The target was a DUF523 domain-containing protein from Epsilonproteobacteria: MIAISACLLGLNCRYDGKNKRDDNLLREIDCLRVIPFCPEVNILGSPREMIDLFKIDGKIVAIGSMSQRDYSDLIEREAKRFINFNPKIDTFYMKAKSPSCALYSARVYDKDYNLIDNKSVGLFAKFLKIWYKEAKFIER

The starting design was a 64-residue minibinder: MEDIIERFKEELKELMDEDDFKAIEELLDRFIEKKAKEGKLTEEEVKEFLRSFYRFMYGYKLNQ

The predicted pose of the binder on its target:
Amino acid sequence: MIAISACLLGLNCRYDGKNKRDDNLLREIDCLRVIPFCPEVNILGSPREMIDLFKIDGKIVAIGSMSQRDYSDLIEREAKRFINFNPKIDTFYMKAKSPSCALYSARVYDKDYNLIDNKSVGLFAKFLKIWYKEAKFIER
Amino acid sequence: MEDIIERFKEELKELMDEDDFKAIEELLDRFIEKKAKEGKLTEEEVKEFLRSFYRFMYGYKLNQ
Repeated sequence: MIAISACLLGLNCRYDGKNKRDDNLLREIDCLRVIPFCPEVNILGSPREMIDLFKIDGKIVAIGSMSQRDYSDLIEREAKRFINFNPKIDTFYMKAKSPSCALYSARVYDKDYNLIDNKSVGLFAKFLKIWYKEAKFIER
Repeated sequence: MEDIIERFKEELKELMDEDDFKAIEELLDRFIEKKAKEGKLTEEEVKEFLRSFYRFMYGYKLNQ
């Protein structure tokens, strides 16, 4: 069973209301049972404000770029909801550069908005990797 | 079986815009074709496929 970031399937769930359909990926997984996810659309909708990751007092938090709200707890709740519905996942396809879903390309800023890391893990992905220790995680 | 599939498509279509439904319909049609060729297509297989998208869209609708 395969879980995929919904925008890679062609769903219009990105912050700008668009998608990042990946036709090569769709051919690789052709005819497989797929499970979509997008914690940001489930929390904020589409279109929505962008979320950025900040390192504050040693913790990585997800902050809305317009509202300045901290969405970290809601992202964790979405991860728990996903885990509850999907106890067994073999492979995750995670969208690159996403503050929620990237595996090694998320950007992290300091409190003054200076970029301090551009090879970090998204907050949703971090929670998923804690639970799905046997699953394969692939960044697309 | 075809009547059942069309009913499930119509239910899903009501939950999303046309572009999103078109993307999901393409994936569903490929899944159905393969399962039918294997002689393994069942109503439950189609329901399980669609449940994943219903759960996704439920979260989407709560935040609109």

The site combined a largely nonpolar patch on the target (Ala6, Leu9, Leu11, the Val34–Phe37 strand and Val41) with charged neighbours, including Arg21, Asp30, Arg33 and Arg81. The binder's second and third helices lay against it. All structures and outcomes here were computed, by scoring modelled interfaces, and none was measured. Each step made swaps in the incumbent, the best design so far, and was compared with it.

## Step 1: Positions 20, 55, 56 and 59

D20K+R55I+F56I+G59Q was inferior by the score. Binder Phe56, in helix 3, had nestled against the target's Ala6, Leu11, Pro36–Cys38 and Val41. Isoleucine may have filled that space poorly, but the variant's placement was uncertain and no swap could be singled out.

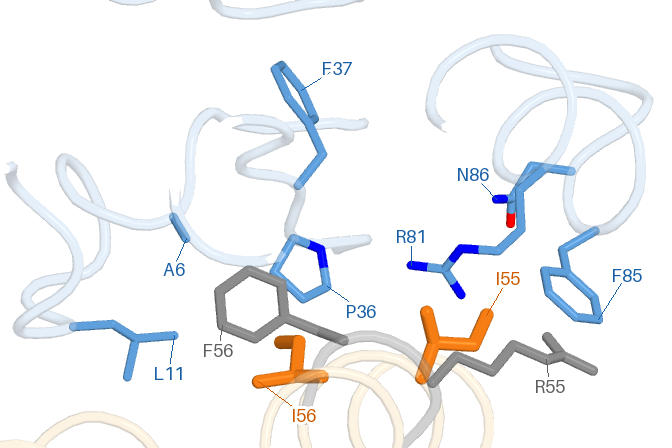
F56I and R55I laid onto the earlier pose near target Leu11, Pro36 and Phe85, with old side chains gray, new ones orange and target residues blue. In every panel, a dashed line is a polar contact in that particular model; the discussion ignores those that don't recur across predictions.

## Step 2: Position 60

Y60L left predicted affinity about level. Leucine rested on target Val41 as tyrosine had, suggesting that this helix 3 contact needed no aromatic ring.

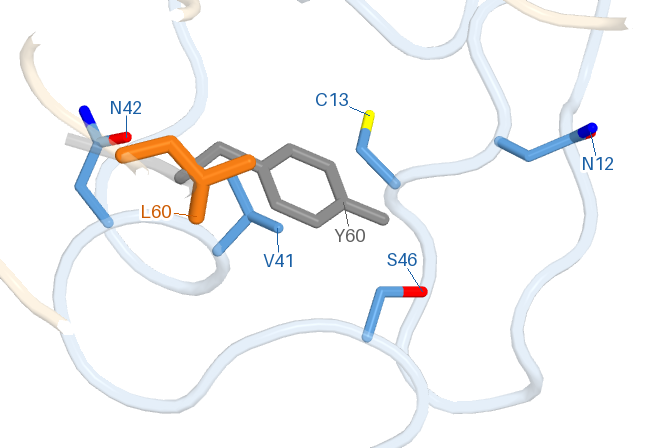
Y60L beside target Val41 and Asn42.

## Step 3: Positions 48 and 55

E48N+R55M scored much like the incumbent. These helix 3 swaps gave up a salt bridge to target Arg33 and packing on target Phe85. New hydrogen bonds from the binder's Asp20 and Arg30 may have compensated.

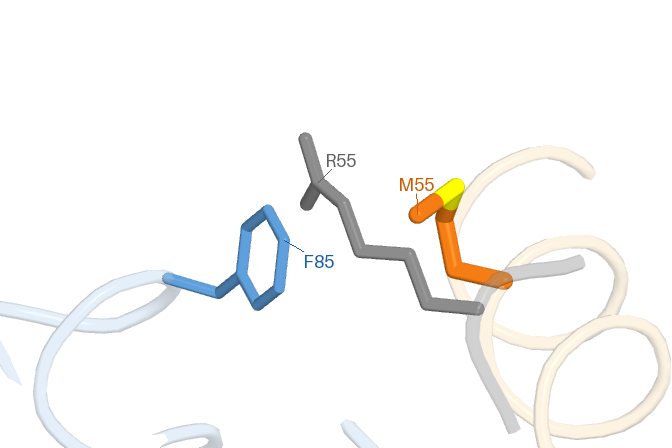
R55M near target Phe85.

## Step 4: Positions 48, 52, 56 and 59

E48Y+S52L+F56W+G59E was predicted to bind far more weakly. No reliable pose emerged. Every swap enlarged a side chain on the contact face of helix 3, so crowding was a plausible cause.

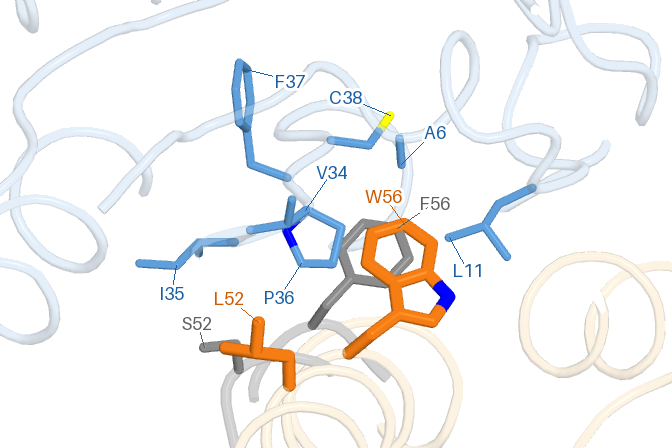
F56W and S52L with target Leu11 and Val34–Cys38.

## Step 5: Position 59

With G59E, predicted affinity hardly moved. Glycine had only grazed the target, whereas glutamate formed a salt bridge with its Arg81. Losses elsewhere, including binder Phe56's backbone hydrogen bond to target Asn42, may have offset that gain.

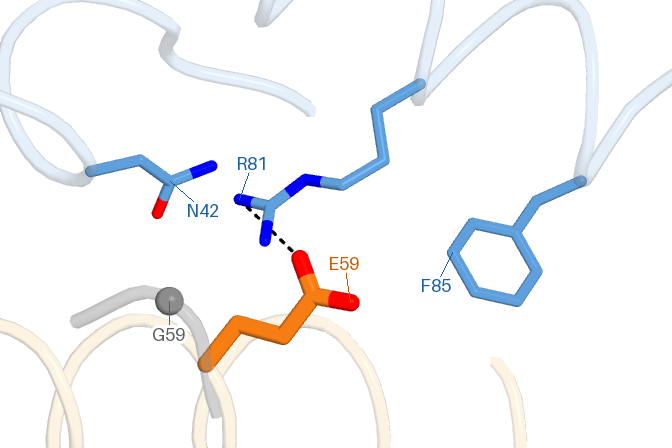
G59E near target Asn42, Arg81 and Phe85.

## Step 6: Position 48

E48F increased predicted affinity and became the incumbent. Glutamate had made a salt bridge and a backbone hydrogen bond with target Arg33. Phenylalanine instead lay across the target's Met1, Arg33 and Ile35. Arginine has a nonpolar stem, and covering it along with two greasy neighbours probably paid better than pairing charges.

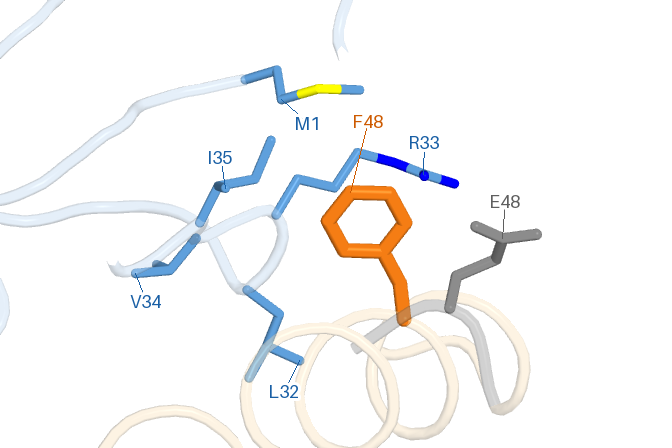
E48F against target Met1, Arg33 and Ile35.

## Step 7: Positions 30, 35, 45 and 56

R30L+K35Y+E45V+F56Q was inferior by the score, and could not be placed with confidence. It removed the lysine that had paired with target Asp30 and put a polar amide where binder Phe56 had met the nonpolar patch. Either could have hurt.

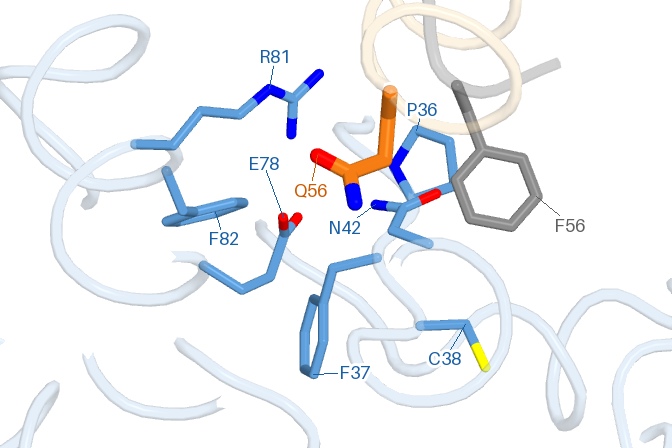
F56Q near target Pro36, Phe37 and Cys38.

## Step 8: Positions 38 and 48

Predicted affinity decreased with E38K+F48E. Binder Glu38, in helix 2, had sat near the like-charged target Asp30, but lysine found no lasting partner. Neither did the restored Glu48, so losing the ring's packing was the likelier cause.

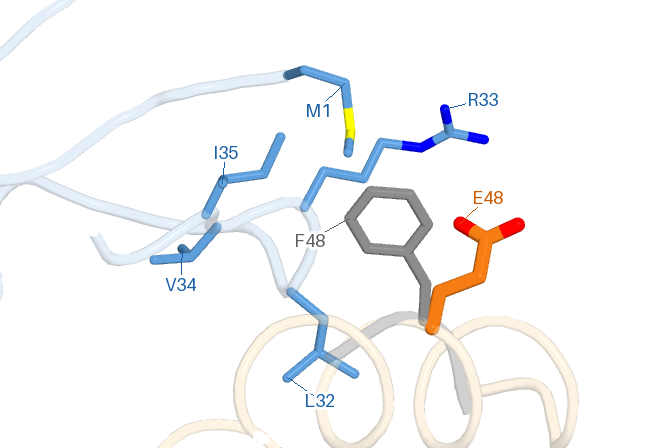
F48E near target Met1, Arg33 and Ile35.

## Step 9: Position 30

R30Q made little difference to the score. Glutamine removed a positive charge from helix 2 beside target Arg21, but also lost arginine's packing and hydrogen bond with target Leu26. The effects may have cancelled.

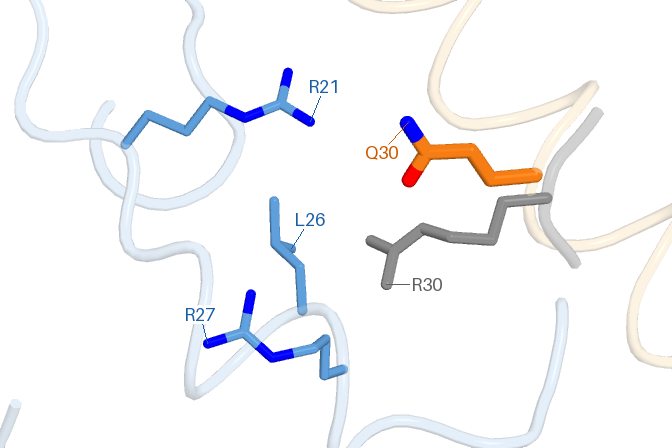
R30Q near target Arg21 and Leu26.

## Step 10: Positions 32 and 45

I32V+E45D was predicted to bind more tightly and was carried forward. In helix 3, the shorter Asp45 kept glutamate's contact with target Leu32 and added a salt bridge to target Arg33. Binder position 32 made no steady contact before or after, which pointed to the aspartate, though neither swap was tested alone.

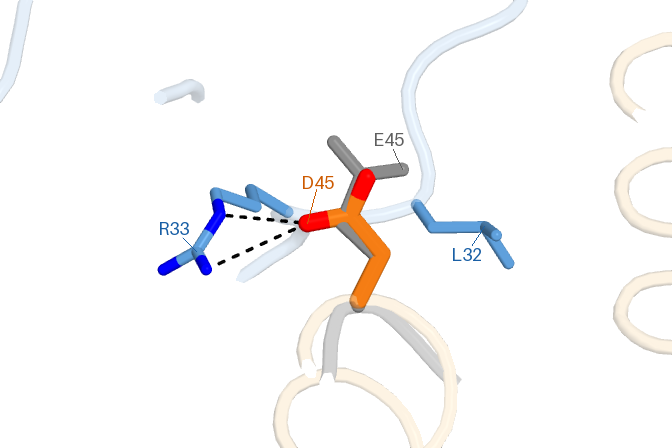
E45D beside target Leu32 and Arg33.

## Step 11: Positions 28 and 52

L28A+S52L sharply decreased predicted affinity and left the pose unresolved. Binder Leu28 had only brushed target Leu32, while Ser52 had hydrogen-bonded to the backbone of target Val34. Leucine has no hydroxyl and may have crowded that strand, as in step 4, though trimming Leu28 could also have loosened the binder's fold.

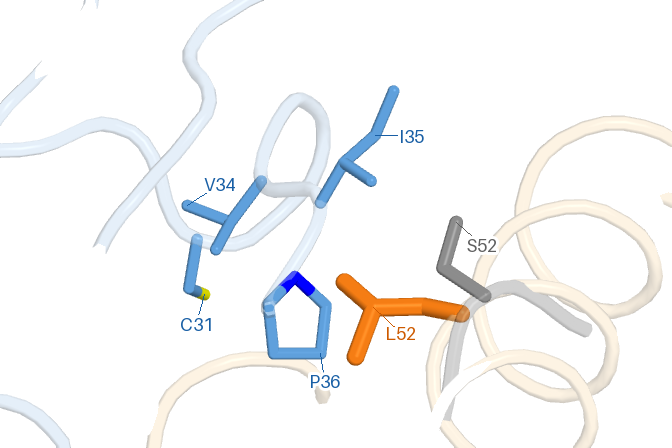
S52L beside target Val34, Ile35 and Pro36.

## Step 12: Position 48

F48D was predicted to bind more weakly. The small, charged aspartate scarcely reached target Arg33 and left the target's Met1 and Ile35 uncovered. This single swap strengthened the case for a broad nonpolar side chain here.

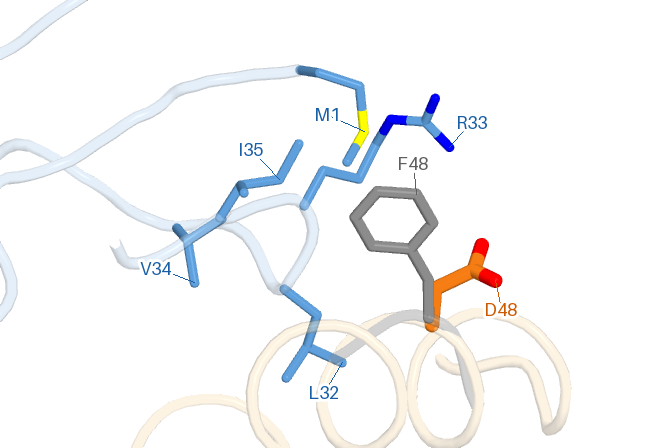
F48D near target Met1, Arg33 and Ile35.

## Step 13: Position 24

I24W roughly tied with the incumbent on the score. Isoleucine in helix 2 had leaned on target Leu11, which tryptophan only skimmed despite its size. New packing on the target's Leu32 and Val34 may have made up the difference.

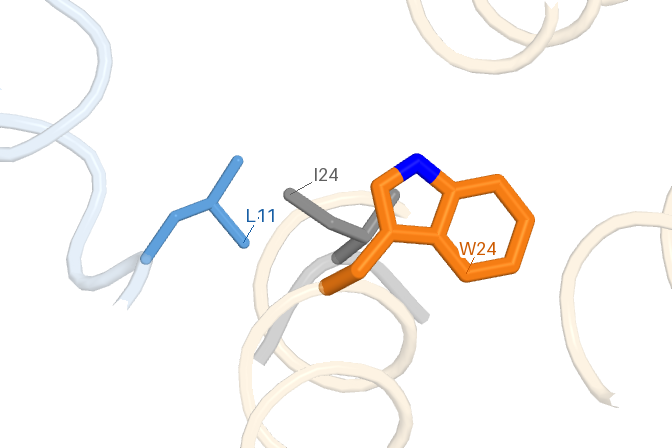
I24W beside target Leu11.

## Step 14: Position 56

Predicted affinity held steady with F56M. Methionine kept the target's Ala6, Pro36 and Phe37 but lost Leu11, Cys38 and Val41. The pose shifted, bringing binder Leu27 onto target Leu11 while binder Asp20 lost its contacts. A flexible nonpolar chain could apparently stand in for the ring.

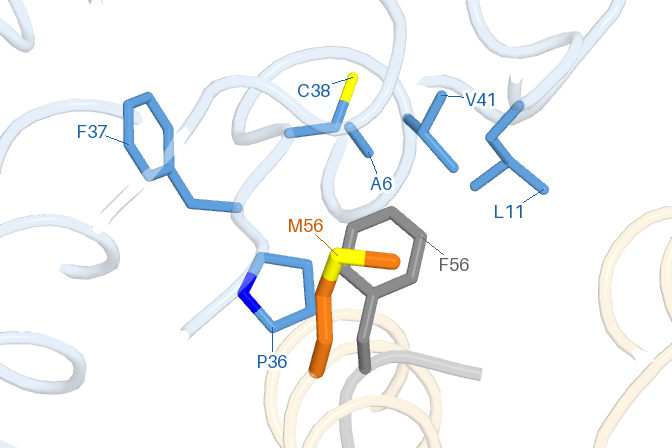
F56M among target Ala6, Pro36 and Phe37.

## Step 15: Position 50

L50A was superior by the score and became the incumbent. Neither side chain at this helix 3 position held a contact with the target. Helix 2 traded some contacts, with binder Val32 settling on target Leu32, but these changes did not clearly explain the gain.

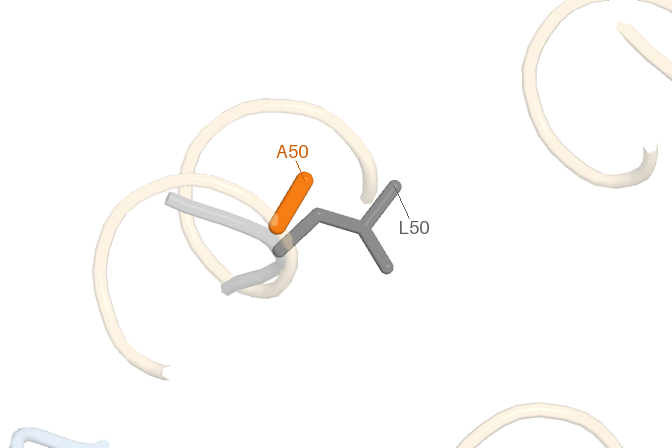
L50A, with no target residue close enough to draw.

## Step 16: Positions 20, 33, 59 and 60

D20N+E33D+G59E+Y60L increased predicted affinity and was kept. Binder Glu59 paired with target Arg81, and Leu60 packed on target Val41, where tyrosine had by now only grazed target Asn42. In helix 2, Asn20 retained the hydrogen bond to target Asn12's backbone but shed aspartate's other contacts, and position 33 stayed clear of the target. G59E and Y60L had each been neutral in the starting design, so the credit belonged to the set.

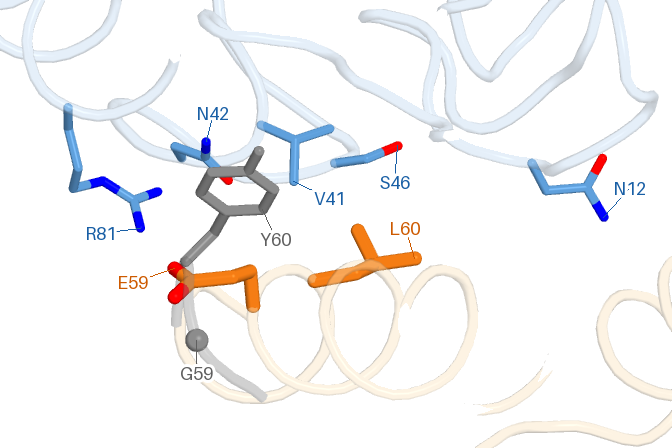
Y60L and G59E near target Val41 and Arg81, with the old binder laid onto the new pose.

## Step 17: Positions 24, 27, 35 and 53

I24W+L27W+K35H+F53E was far inferior by the score, with no dependable pose. Binder Phe53, in helix 3, had covered the target's Leu9, Leu11, Val34 and Pro36, where burying a charge would probably be costly. Added bulk in helix 2 and the loss of binder Lys35's salt bridge could also have contributed.

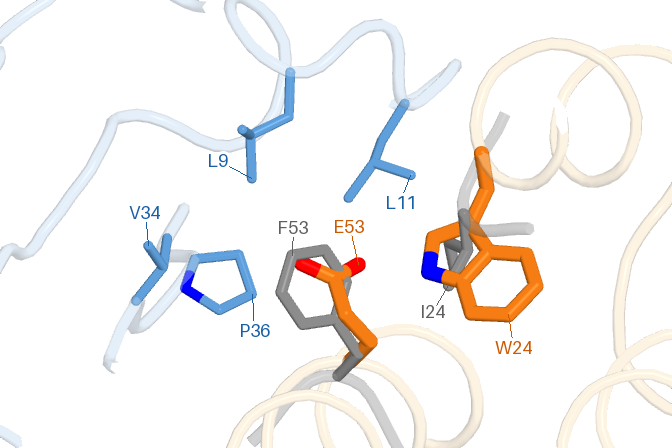
F53E and I24W near target Leu9, Leu11, Val34 and Pro36.

## Step 18: Positions 31, 44, 53 and 56

Predicted affinity decreased steeply with F31Y+E44M+F53W+F56L. Binder Tyr31 gained a hydrogen bond to target Leu26's backbone, and Met44 reached target Arg33. However, Trp53 lost target Val34, and Leu56 kept only target Pro36 from phenylalanine's broad footprint. Thinner packing at the centre seemed to outweigh the gains at the rim.

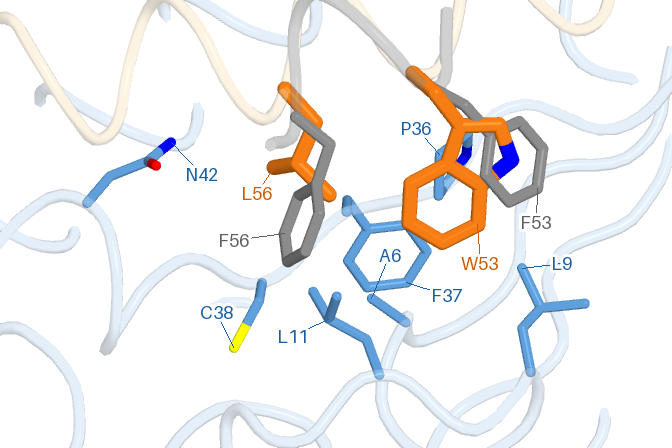
F56L and F53W near target Leu9, Leu11 and Pro36.

## Step 19: Positions 27, 56, 59 and 63

L27F+F56L+E59Q+N63Y was predicted to bind much more weakly. Binder Phe27 touched target Ile29 in place of Leu9 and Leu26, Gln59 lost the salt bridge to target Arg81, and Tyr63 reached the target's Ile43–Gly45. Binder Leu56 met only target Pro36 and Val41, making it a suspect again, though never an isolated one.

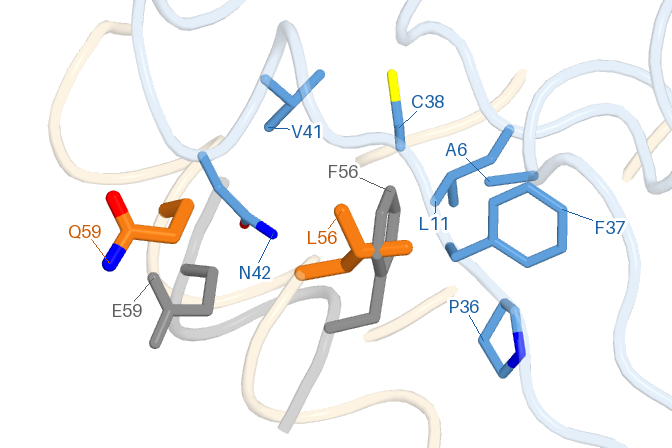
F56L and E59Q near target Pro36, Val41 and Asn42.

## What the predictions favored

The best design came from step 16 and carried D20N+I32V+E33D+E45D+E48F+L50A+G59E+Y60L. It was far superior to the start by the score, with a confidently modelled interface.

Its sequence was: MEDIIERFKEELKELMDEDNFKAIEELLDRFVDKKAKEGKLTEEDVKFFARSFYRFMYELKLNQ

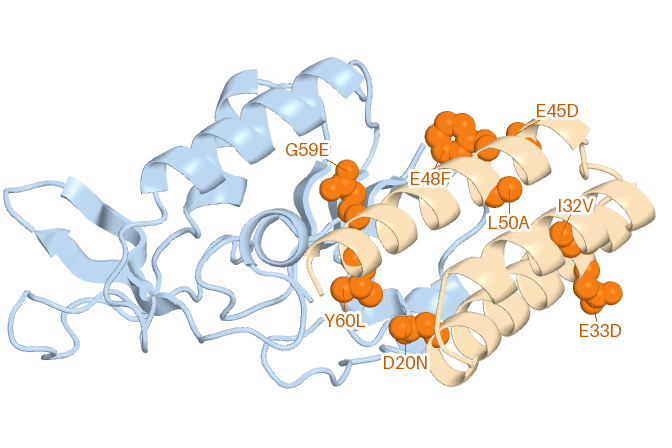
The final complex, with the target pale blue, the binder pale orange and side chains that differ from the start as orange spheres.

The predictions favored a nonpolar face on helix 3. Binder Phe53 and Phe56 covered the patch around target Leu11 and Pro36, supported by Ile24 and Leu27 from helix 2. Methionine was tolerated at 56. The clearest preference was for phenylalanine over an acid at 48, across the target's Met1, Arg33 and Ile35. Small Ser52 fitted against the target's strand, and alanine was preferred at 50 for reasons that stayed unclear.

Around the rim, the favored design paired opposite charges: binder Asp45 with target Arg33, Glu59 with target Arg81, Glu26 with target Arg21, and Lys34 and Lys35 with target Asp30. A new salt bridge alone did not guarantee a better score.

The predictions argued against an acid at 48. More tentatively, since these swaps never came alone, they also disfavored leucine at 52, glutamate or tryptophan at 53, aromatic rings at 27, and leucine, isoleucine, glutamine or tryptophan at 56.